The target is a palmitoyl-protein hydrolase from Apocrita.

Target sequence: MLPSAINISFSNVVKPTDGLAGHTATLFLFHGSGGNGEDFKQWLDILNKQELSFRHIKIVYPTAPIQPYTPNGRMPSNVWFDRKAIAISVPECKHSIDIICNKASELIHREVARGIPMNRIVIGGFSMGGCLAMQLAYRFKRSLAGCVAMSSFLNDESNVYKSLKSDNPDDLPELLQFHGVSDNIVPLEWGKRTFRTLKDCGVKGTFVKLDATDHELVQCELNYFKDWLLKVLPENYTKPPDQSGFSLVKRL

Starting minibinder: DDVKTARALLREFRKGGPEDRELADKVRAFLEKLAAKLRERIRKGGAGESERQRLREIEDVLAEDDRQ

Folding the sequences together gives this model.
């Protein structure tokens, strides 16, 4: 038996600003192909114009292992999984996807072991990282609070769809998808088709079109995501307030 | 894609006030760091055509930013 060479790095963590006692939810954000967690965090902080952080949510930016990536001539790259091509019509590489999903599930299990309920965990990502998030949310961890996919797609014959058709539980993670209308790498139609097919399988969610936007991250996307995230992971989860120490909200 | 994101942010932030221009400098520094890494890989002989093309894209973005 060969030892596992596939490992996910997760040293990039943003703690809840209310401190350890305020940690009641966790967000995982998966970078796109060829990226890393440090750079993805930096981009979101720049878009936010300050460190992206919340009073009660820990944010984890995992880094994908380095492995051969077929679309770039099998050059070693930080990718979550391999694929035959960047095309919606080709079969996905199930074995590669399943390996990384099992490893990412270990990260989620660590949060549960620390006392964070599965329904207080949101996963999301950009491009390939959004595909990973959808694979996890709808094949592996269907009790998650939500799933965010930015500029992403699932292949037409994805095992996500097969899994949902064969086993369709009542309460699936809520989906939020974003997609640039001018995306020249992942056409808008691929994102829309993914969303419609997931909805036909019973997933509830919202698809947000980003006007005049290519394969990129933008501020309005992040602003929408922050509002959505607070609805899915509200601060007052664990008990009714009785002078919990929350300060008066000042006029903005 | 980081390079496409960087181009869009540079265009927007360079038009803003001092705080936005400071953010633009951070975006530019990121691109310069990425370009330096790619140049080093190319010098060592460990880069393919996709890395060379990405470096050209970054250099185009930096040249555009220089003209602003």
């Amino acid at each position: 038996m060969l030892p596992s060479a596939i490992n996910i790095s997760f040293s990039n963590v943003v703690k809840p600003t209310d401190g350890l006692a305020g940690h009641t939810a966790t967000l995982f954000l998966f970078h796109g192909s060829g990226g890393n967690g440090e750079d993805f965090k930096q981009w979101l902080d720049i878009l936010n114009k300050q460190e992206l952080s919340f009073r009660h949510i820990k944010i984890v930016y995992p880094t994908a292992p380095i492995q051969p990536y077929t679309p770039n001539g099998r050059m070693p790259s930080n990718v979550w999984f391999d694929r035959k091509a960047i095309a919606i019509s080709v079969p996905e590489c199930k074995h590669s996807i399943d390996i990384i999903c099992n490893k990412a599930s270990e990260l989620i299990h660590r949060e549960v072991a620390r006392g964070i309920p599965m329904n207080r965990i949101v996963i999301g990502g950009f491009s390939m990282g959004g595909c990973l998030a959808m694979q996890l949310a709808y094949r592996f961890k269907r009790s998650l609070a939500g799933c965010v996919a930015m500029s992403s797609f699932l292949n037409d014959e994805s095992n996500v769809y097969k899994s949902l058709k064969s086993d369709n539980p009542d309460d699936l993670p809520e989906l939020l998808q974003f997609h640039g209308v001018s995306d020249n790498i992942v056409p808008l139609e691929w994102g829309k088709r993914t969303f419609r097919t997931l909805k036909d399988c019973g997933v509830k969610g919202t698809f947000v079109k980003l006007d005049a936007t290519d394969h990129e991250l933008v501020q309005c996307e992040l602003n929408y995501f922050k509002d959505w995230l607070l609805k899915v992971l509200p601060e007052n989860y664990t008990k009714p307030p009785d002078q919990s120490g929350f300060s008066l909200v000042k006029r903005l | 894609d980081d390079v496409k994101t960087a181009r869009a942010l540079l265009r927007e932030f360079r038009k803003g006030g001092p705080e936005d221009r400071e953010l633009a400098d951070k975006v530019r520094a990121f691109l310069e760091k990425l370009a330096a890494k790619l140049r080093e890989r190319i010098r060592k002989g460990g880069a393919g055509e996709s890395e060379r093309q990405r470096l050209r894209e970054i250099e185009d973005v930096l040249a555009e930013d220089d003209r602003q």

Everything said here about structures and binding comes from computational prediction rather than measurement.

## Mutant 1: Leu23 to Lys

Leu23, in the binder's second helix, rested against target Lys49. With lysine there, the modelled complex seemed far more loosely bound than the start, which remained the working design. No reliable pose emerged, possibly because the edit put two positive charges together.

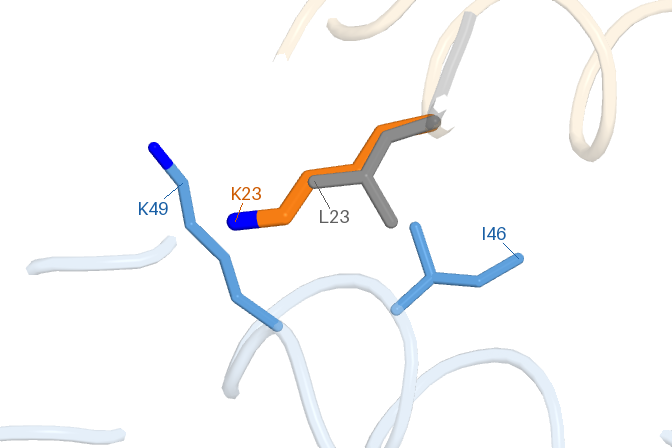
Leu23 to Lys overlaid on the earlier pose, with the old side chain gray, the new one orange, and target Ile46 and Lys49 blue. Only one of the repeated predictions is pictured each time, with dashes for its possible hydrogen bonds; the text goes by what most predictions agree on, which may be fewer bonds.

## Mutant 2: Arg41 to Leu

Binder Arg41, further along helix 2, had no consistent contact with the target. Predicted binding moved neither up nor down, so arginine stayed. Leucine found no partner either, suggesting that this position lay outside the interface.

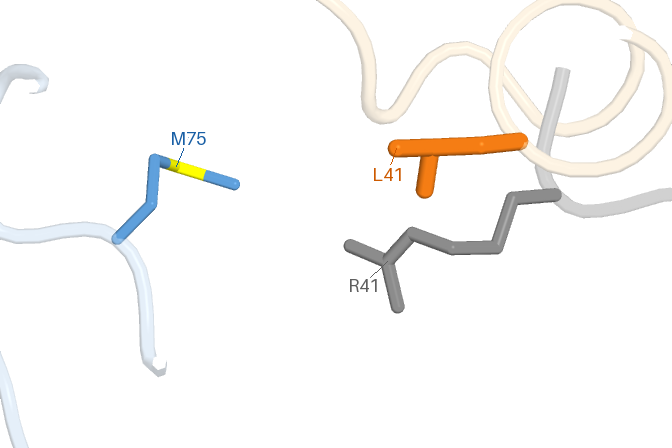
Arg41 to Leu, with target Met75.

## Mutant 3: Thr5 to Tyr

Thr5, in binder helix 1, lay against target Trp43 and hydrogen-bonded to the backbone of target Leu217. This mutant was predicted to bind far more weakly than the working design. It could not be placed with confidence; tyrosine was probably too large to reproduce threonine's close approach to the backbone.

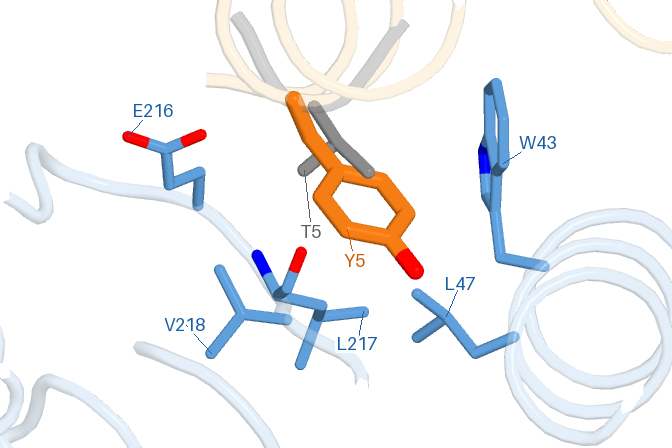
Thr5 to Tyr overlaid on the earlier pose, with target Trp43, Glu216 and Leu217.

## Mutant 4: Leu9 to Met, Leu23 to Glu

Binder Leu9, in helix 1, touched target Trp43 and Leu47, while binder Leu23 met target Lys49. With both edits, the predicted complex seemed much looser. Its pose was uncertain, and neither edit could be blamed alone. Offering target Lys49 an opposite charge was evidently not enough to carry the pair.

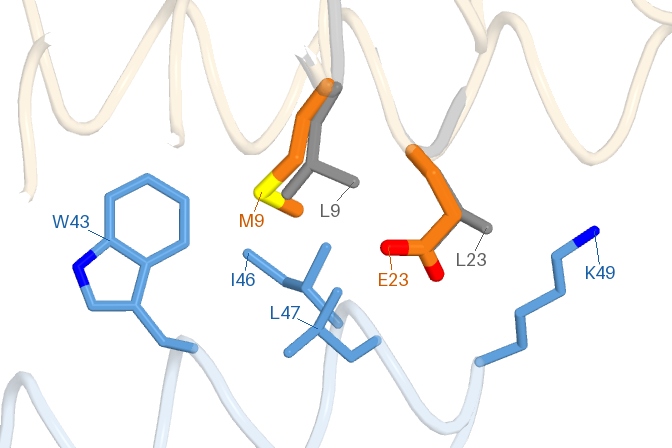
Leu9 to Met and Leu23 to Glu overlaid on the earlier pose, with target Trp43, Leu47 and Lys49.

## Mutant 5: Phe30 to Lys

Phe30, in binder helix 2, sat against target Asp39 and Trp43. Computed binding fell sharply, and no dependable pose remained. Although lysine could in principle pair with the aspartate, it was likely a poor substitute for a flat, nonpolar ring beside the tryptophan.

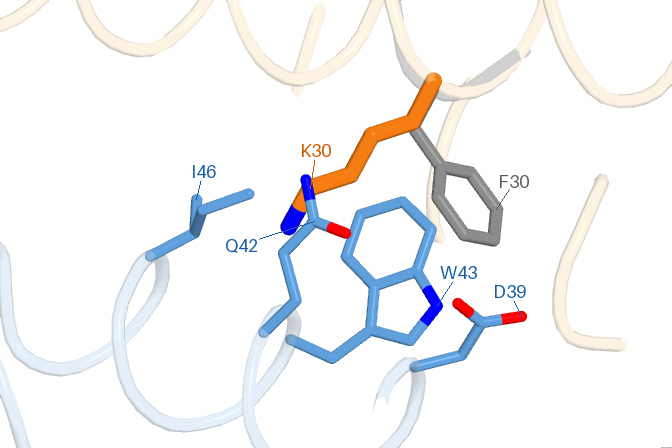
Phe30 to Lys overlaid on the earlier pose, with target Asp39, Gln42, Trp43 and Ile46.

## Mutant 6: Phe13 to Trp

Binder Phe13, in helix 1, contacted target Ile46. The mutant was predicted to bind far more strongly and became the working design.

Tryptophan reached target Lys49 as well as Ile46, and its larger ring plausibly buried more nonpolar surface. Elsewhere, binder Thr5 gained a hydrogen bond to target Glu216, and binder Lys26 and Phe30 met target Ile46 and Gln42, respectively. Binder Asp2 no longer sat near the like charge of target Asp39, though binder Lys4 lost its packing against target Asp214 and His215. Some of the benefit may therefore have come from the binder settling differently.

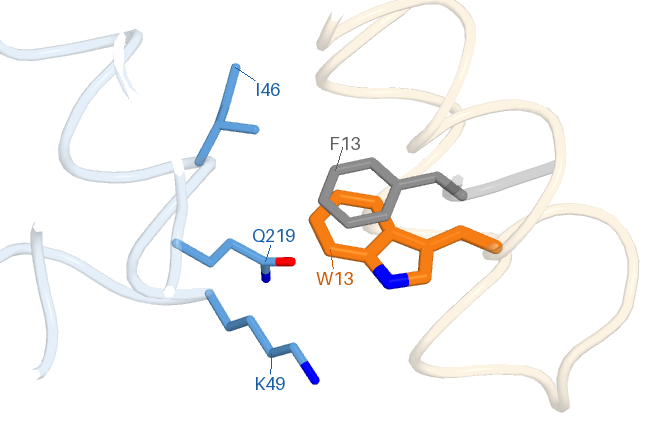
Phe13 to Trp, with target Ile46, Lys49 and Gln219.

## Mutant 7: Leu9 to Phe

Binder Leu9 now only grazed target Trp43, Ile46, Leu47 and Gln219. With phenylalanine, the modelled complex seemed far less tightly bound. There was no trustworthy pose to inspect, but light contact may not have meant room for a rigid ring.

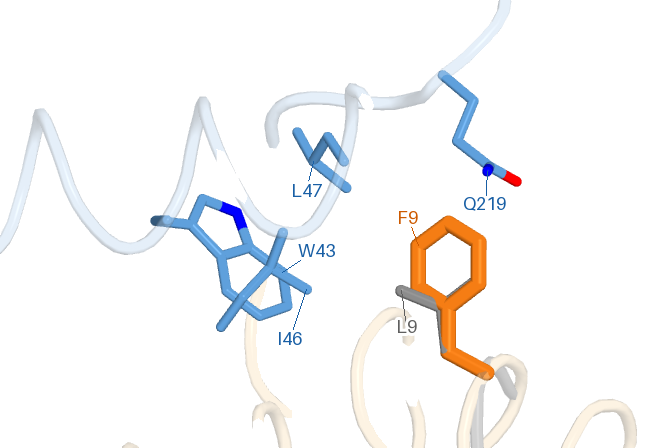
Leu9 to Phe overlaid on the earlier pose, with target Trp43, Ile46, Leu47 and Gln219.

## Mutant 8: Lys4 to His, Phe30 to Asp

Binder Lys4, in helix 1, formed a salt bridge with target Asp214, and binder Phe30 covered target Asp39, Gln42, Trp43 and Ile46. Predicted binding dropped steeply, leaving the pose unresolved. Trading the ring for an acid beside target Asp39 was a plausible cause, but the lysine's loss could also have contributed.

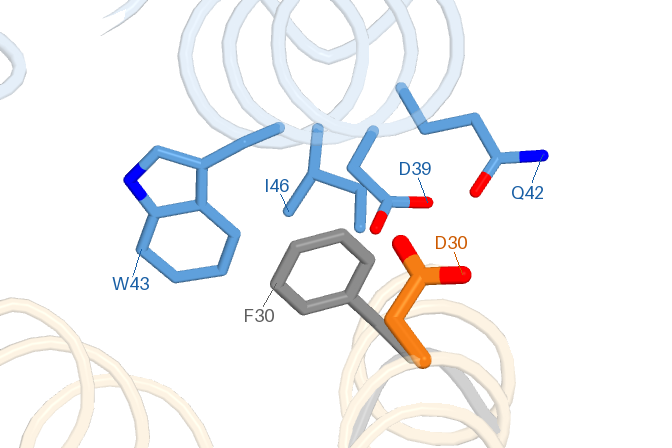
Phe30 to Asp overlaid on the earlier pose, with target Asp39, Gln42, Trp43 and Ile46.

## Mutant 9: Asp1 to Gly

Asp1, in the binder's N-terminal loop, used its backbone to hydrogen-bond with target Asp214 and His215. This mutant was computed to bind more strongly than the working design and replaced it. Glycine made no persistent contact, so new contacts did not explain the gain. Removing a negative charge near target Asp214 and Glu216 may have helped.

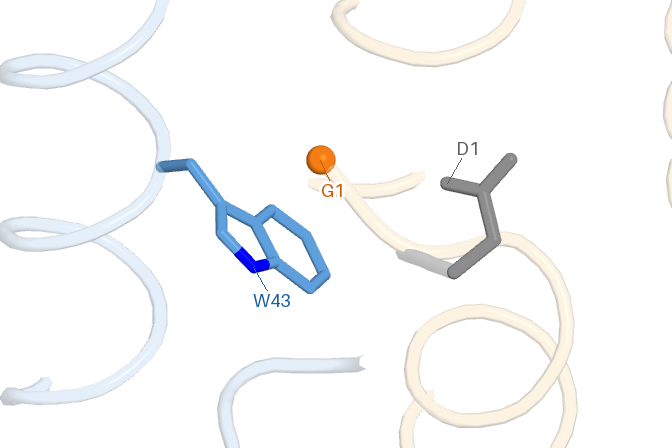
Asp1 to Gly, with the old binder overlaid on the new pose and target Trp43 drawn.

## Mutant 10: Lys33 to Leu

Binder Lys33, in helix 2, made a salt bridge to target Asp39 and a hydrogen bond to target Gln42. With leucine, the predicted complex seemed more loosely bound. The new side chain merely brushed those residues, and losing both polar interactions probably accounted for the decline. Binder Thr5 also lost its backbone hydrogen bond to target Glu216, and binder Lys26 came off target Ile46.

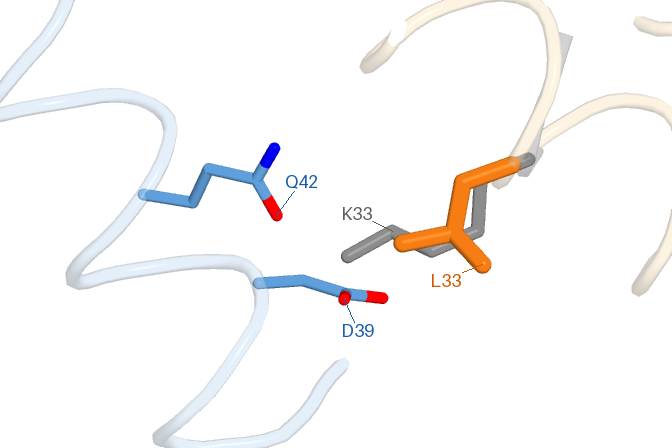
Lys33 to Leu, with target Asp39 and Gln42.

## Mutant 11: Asp2 to Tyr, Leu34 to Gln

Asp2, in the binder's opening loop, skimmed target Trp43, His215, Glu216 and Leu217. Binder Leu34, in helix 2, just reached target Asp39. Modelled binding moved upward, and both edits were carried forward.

Tyrosine settled against target Trp43, and glutamine hydrogen-bonded to target Asp39. Each seemed a better chemical match for its neighbor, but their contributions could not be separated.

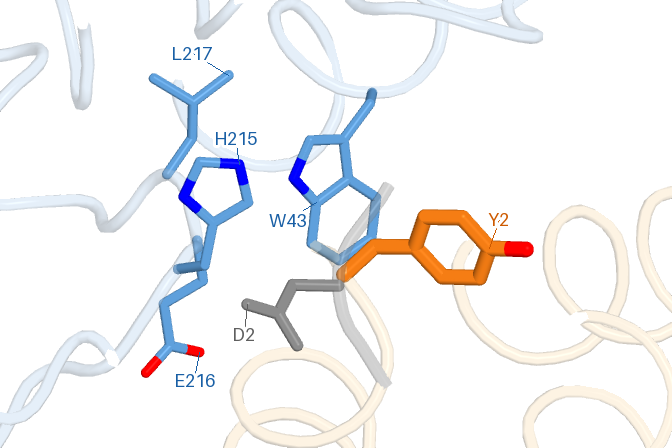
Asp2 to Tyr, with target Trp43, His215, Glu216 and Leu217.

## Mutant 12: Phe30 to Gly

Binder Phe30 still spanned target Asp39, Gln42, Trp43 and Ile46. The glycine mutant was predicted to bind much more weakly than the working design. It had no convincing pose, likely because glycine left that surface uncovered and perhaps also destabilized the binder's helix.

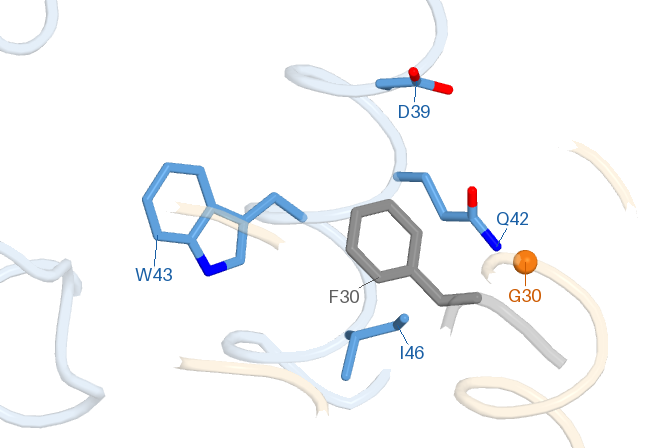
Phe30 to Gly, with target Asp39, Gln42, Trp43 and Ile46.

## Mutant 13: Gly1 to Ser

Binder Gly1 had at most glancing contact with target Phe126, His215, Glu216 and Leu217. With serine, the modelled complex seemed about as tightly bound, and glycine stayed. Serine restored a backbone-to-backbone hydrogen bond with target His215, which suggested that this bond mattered less than avoiding an acidic side chain here.

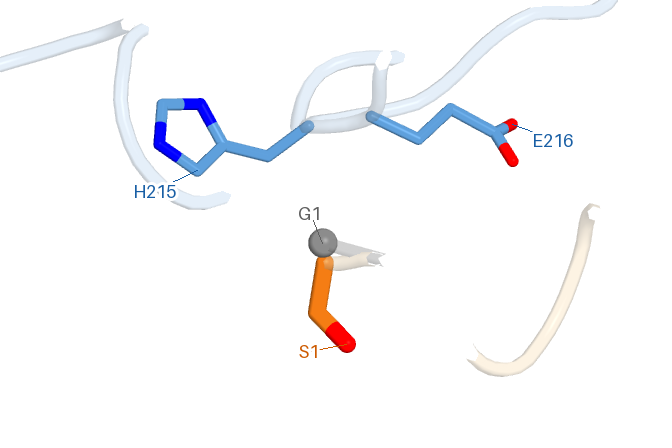
Gly1 to Ser, with target His215 and Glu216.

## Mutant 14: Lys4 to Arg

By now, binder Lys4 lay against target Glu216 in a salt bridge and hydrogen-bonded to the backbone of target Ala212. Predicted binding held roughly level, so lysine was retained. Arginine touched target Asp214 and Glu216 and paired with the former, apparently exchanging one salt bridge for a comparable one.

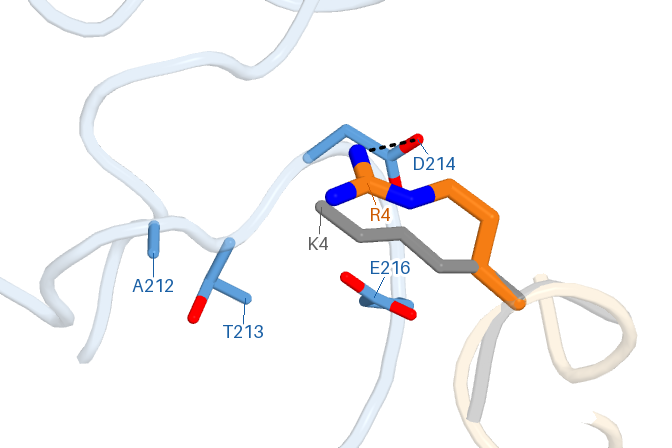
Lys4 to Arg, with target Ala212, Thr213, Asp214 and Glu216.

## Mutant 15: Phe30 to Leu, Lys37 to Arg

In binder helix 2, Phe30 contacted target Asp39, Gln42, Trp43 and Ile46, while binder Lys37 formed a salt bridge with target Asp39. This mutant was computed to bind far more weakly than the working design.

Arginine kept the salt bridge, but leucine no longer reached target Ile46. Binder Lys4 also lost its bridge to target Glu216 while gaining contact with target Asp214. The missing ring was the likelier cause, given the other edits at position 30, although this pair did not isolate it.

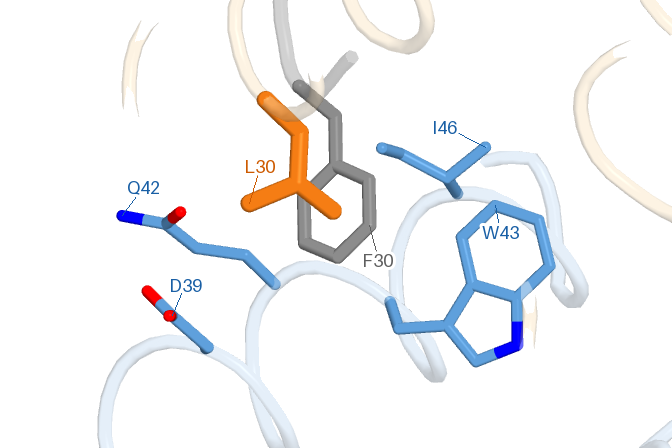
Phe30 to Leu, with target Asp39, Gln42, Trp43 and Ile46.

## Mutant 16: Leu23 to Ala, Arg41 to Ala

Binder Leu23 leaned on target Lys49, and binder Arg41 still lacked a steady partner. With both alanines, the predicted complex seemed about as tight, and neither edit was kept. Alanine at position 23 still touched target Lys49, which gained a salt bridge from binder Asp20, and binder Leu9 met target Gln219. Leucine's bulk thus appeared dispensable, though the added contacts may have compensated.

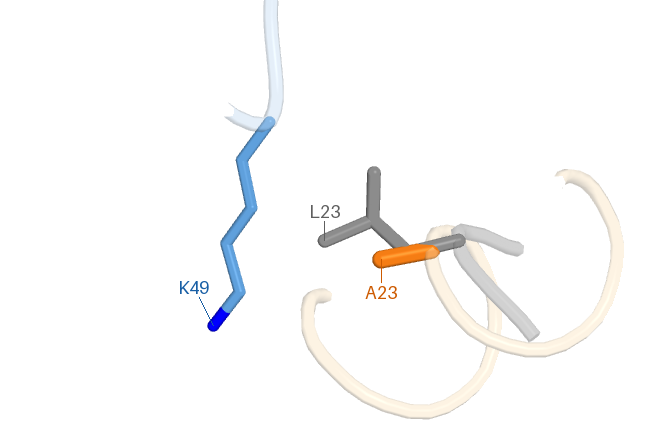
Leu23 to Ala, with target Lys49.

## What this target wants

The best design overall was mutant 11, predicted to bind far more strongly than the start. It carried Asp1 to Gly, Asp2 to Tyr, Phe13 to Trp and Leu34 to Gln.

Final sequence: GYVKTARALLREWRKGGPEDRELADKVRAFLEKQAAKLRERIRKGGAGESERQRLREIEDVLAEDDRQ

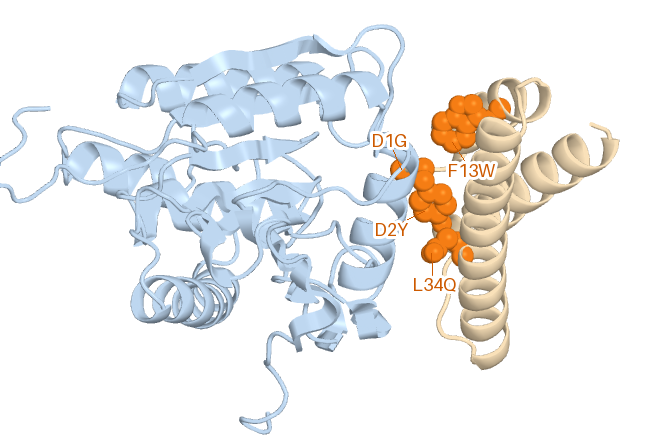
The final complex, with the target pale blue, the binder pale orange, and side chains that differ from the start as orange spheres.

The predictions favored aromatic cover for the target helix bearing Trp43 and Ile46: phenylalanine at binder position 30 and tryptophan at 13. Around target Asp39 and Gln42, they favored positive charges and hydrogen-bond donors, most clearly binder Lys33, with binder Lys37 alongside. Binder Tyr2 and Gln34 helped as a pair. At the target's loop from Ala212 to Leu217, the favored binder had a compact threonine at 5, lysine or arginine at 4, and a small, uncharged residue at 1.

On the binder, the predictions argued against giving up the ring at 30, placing a bulky ring at 5 or 9, using leucine at 33, or putting lysine at 23, opposite target Lys49.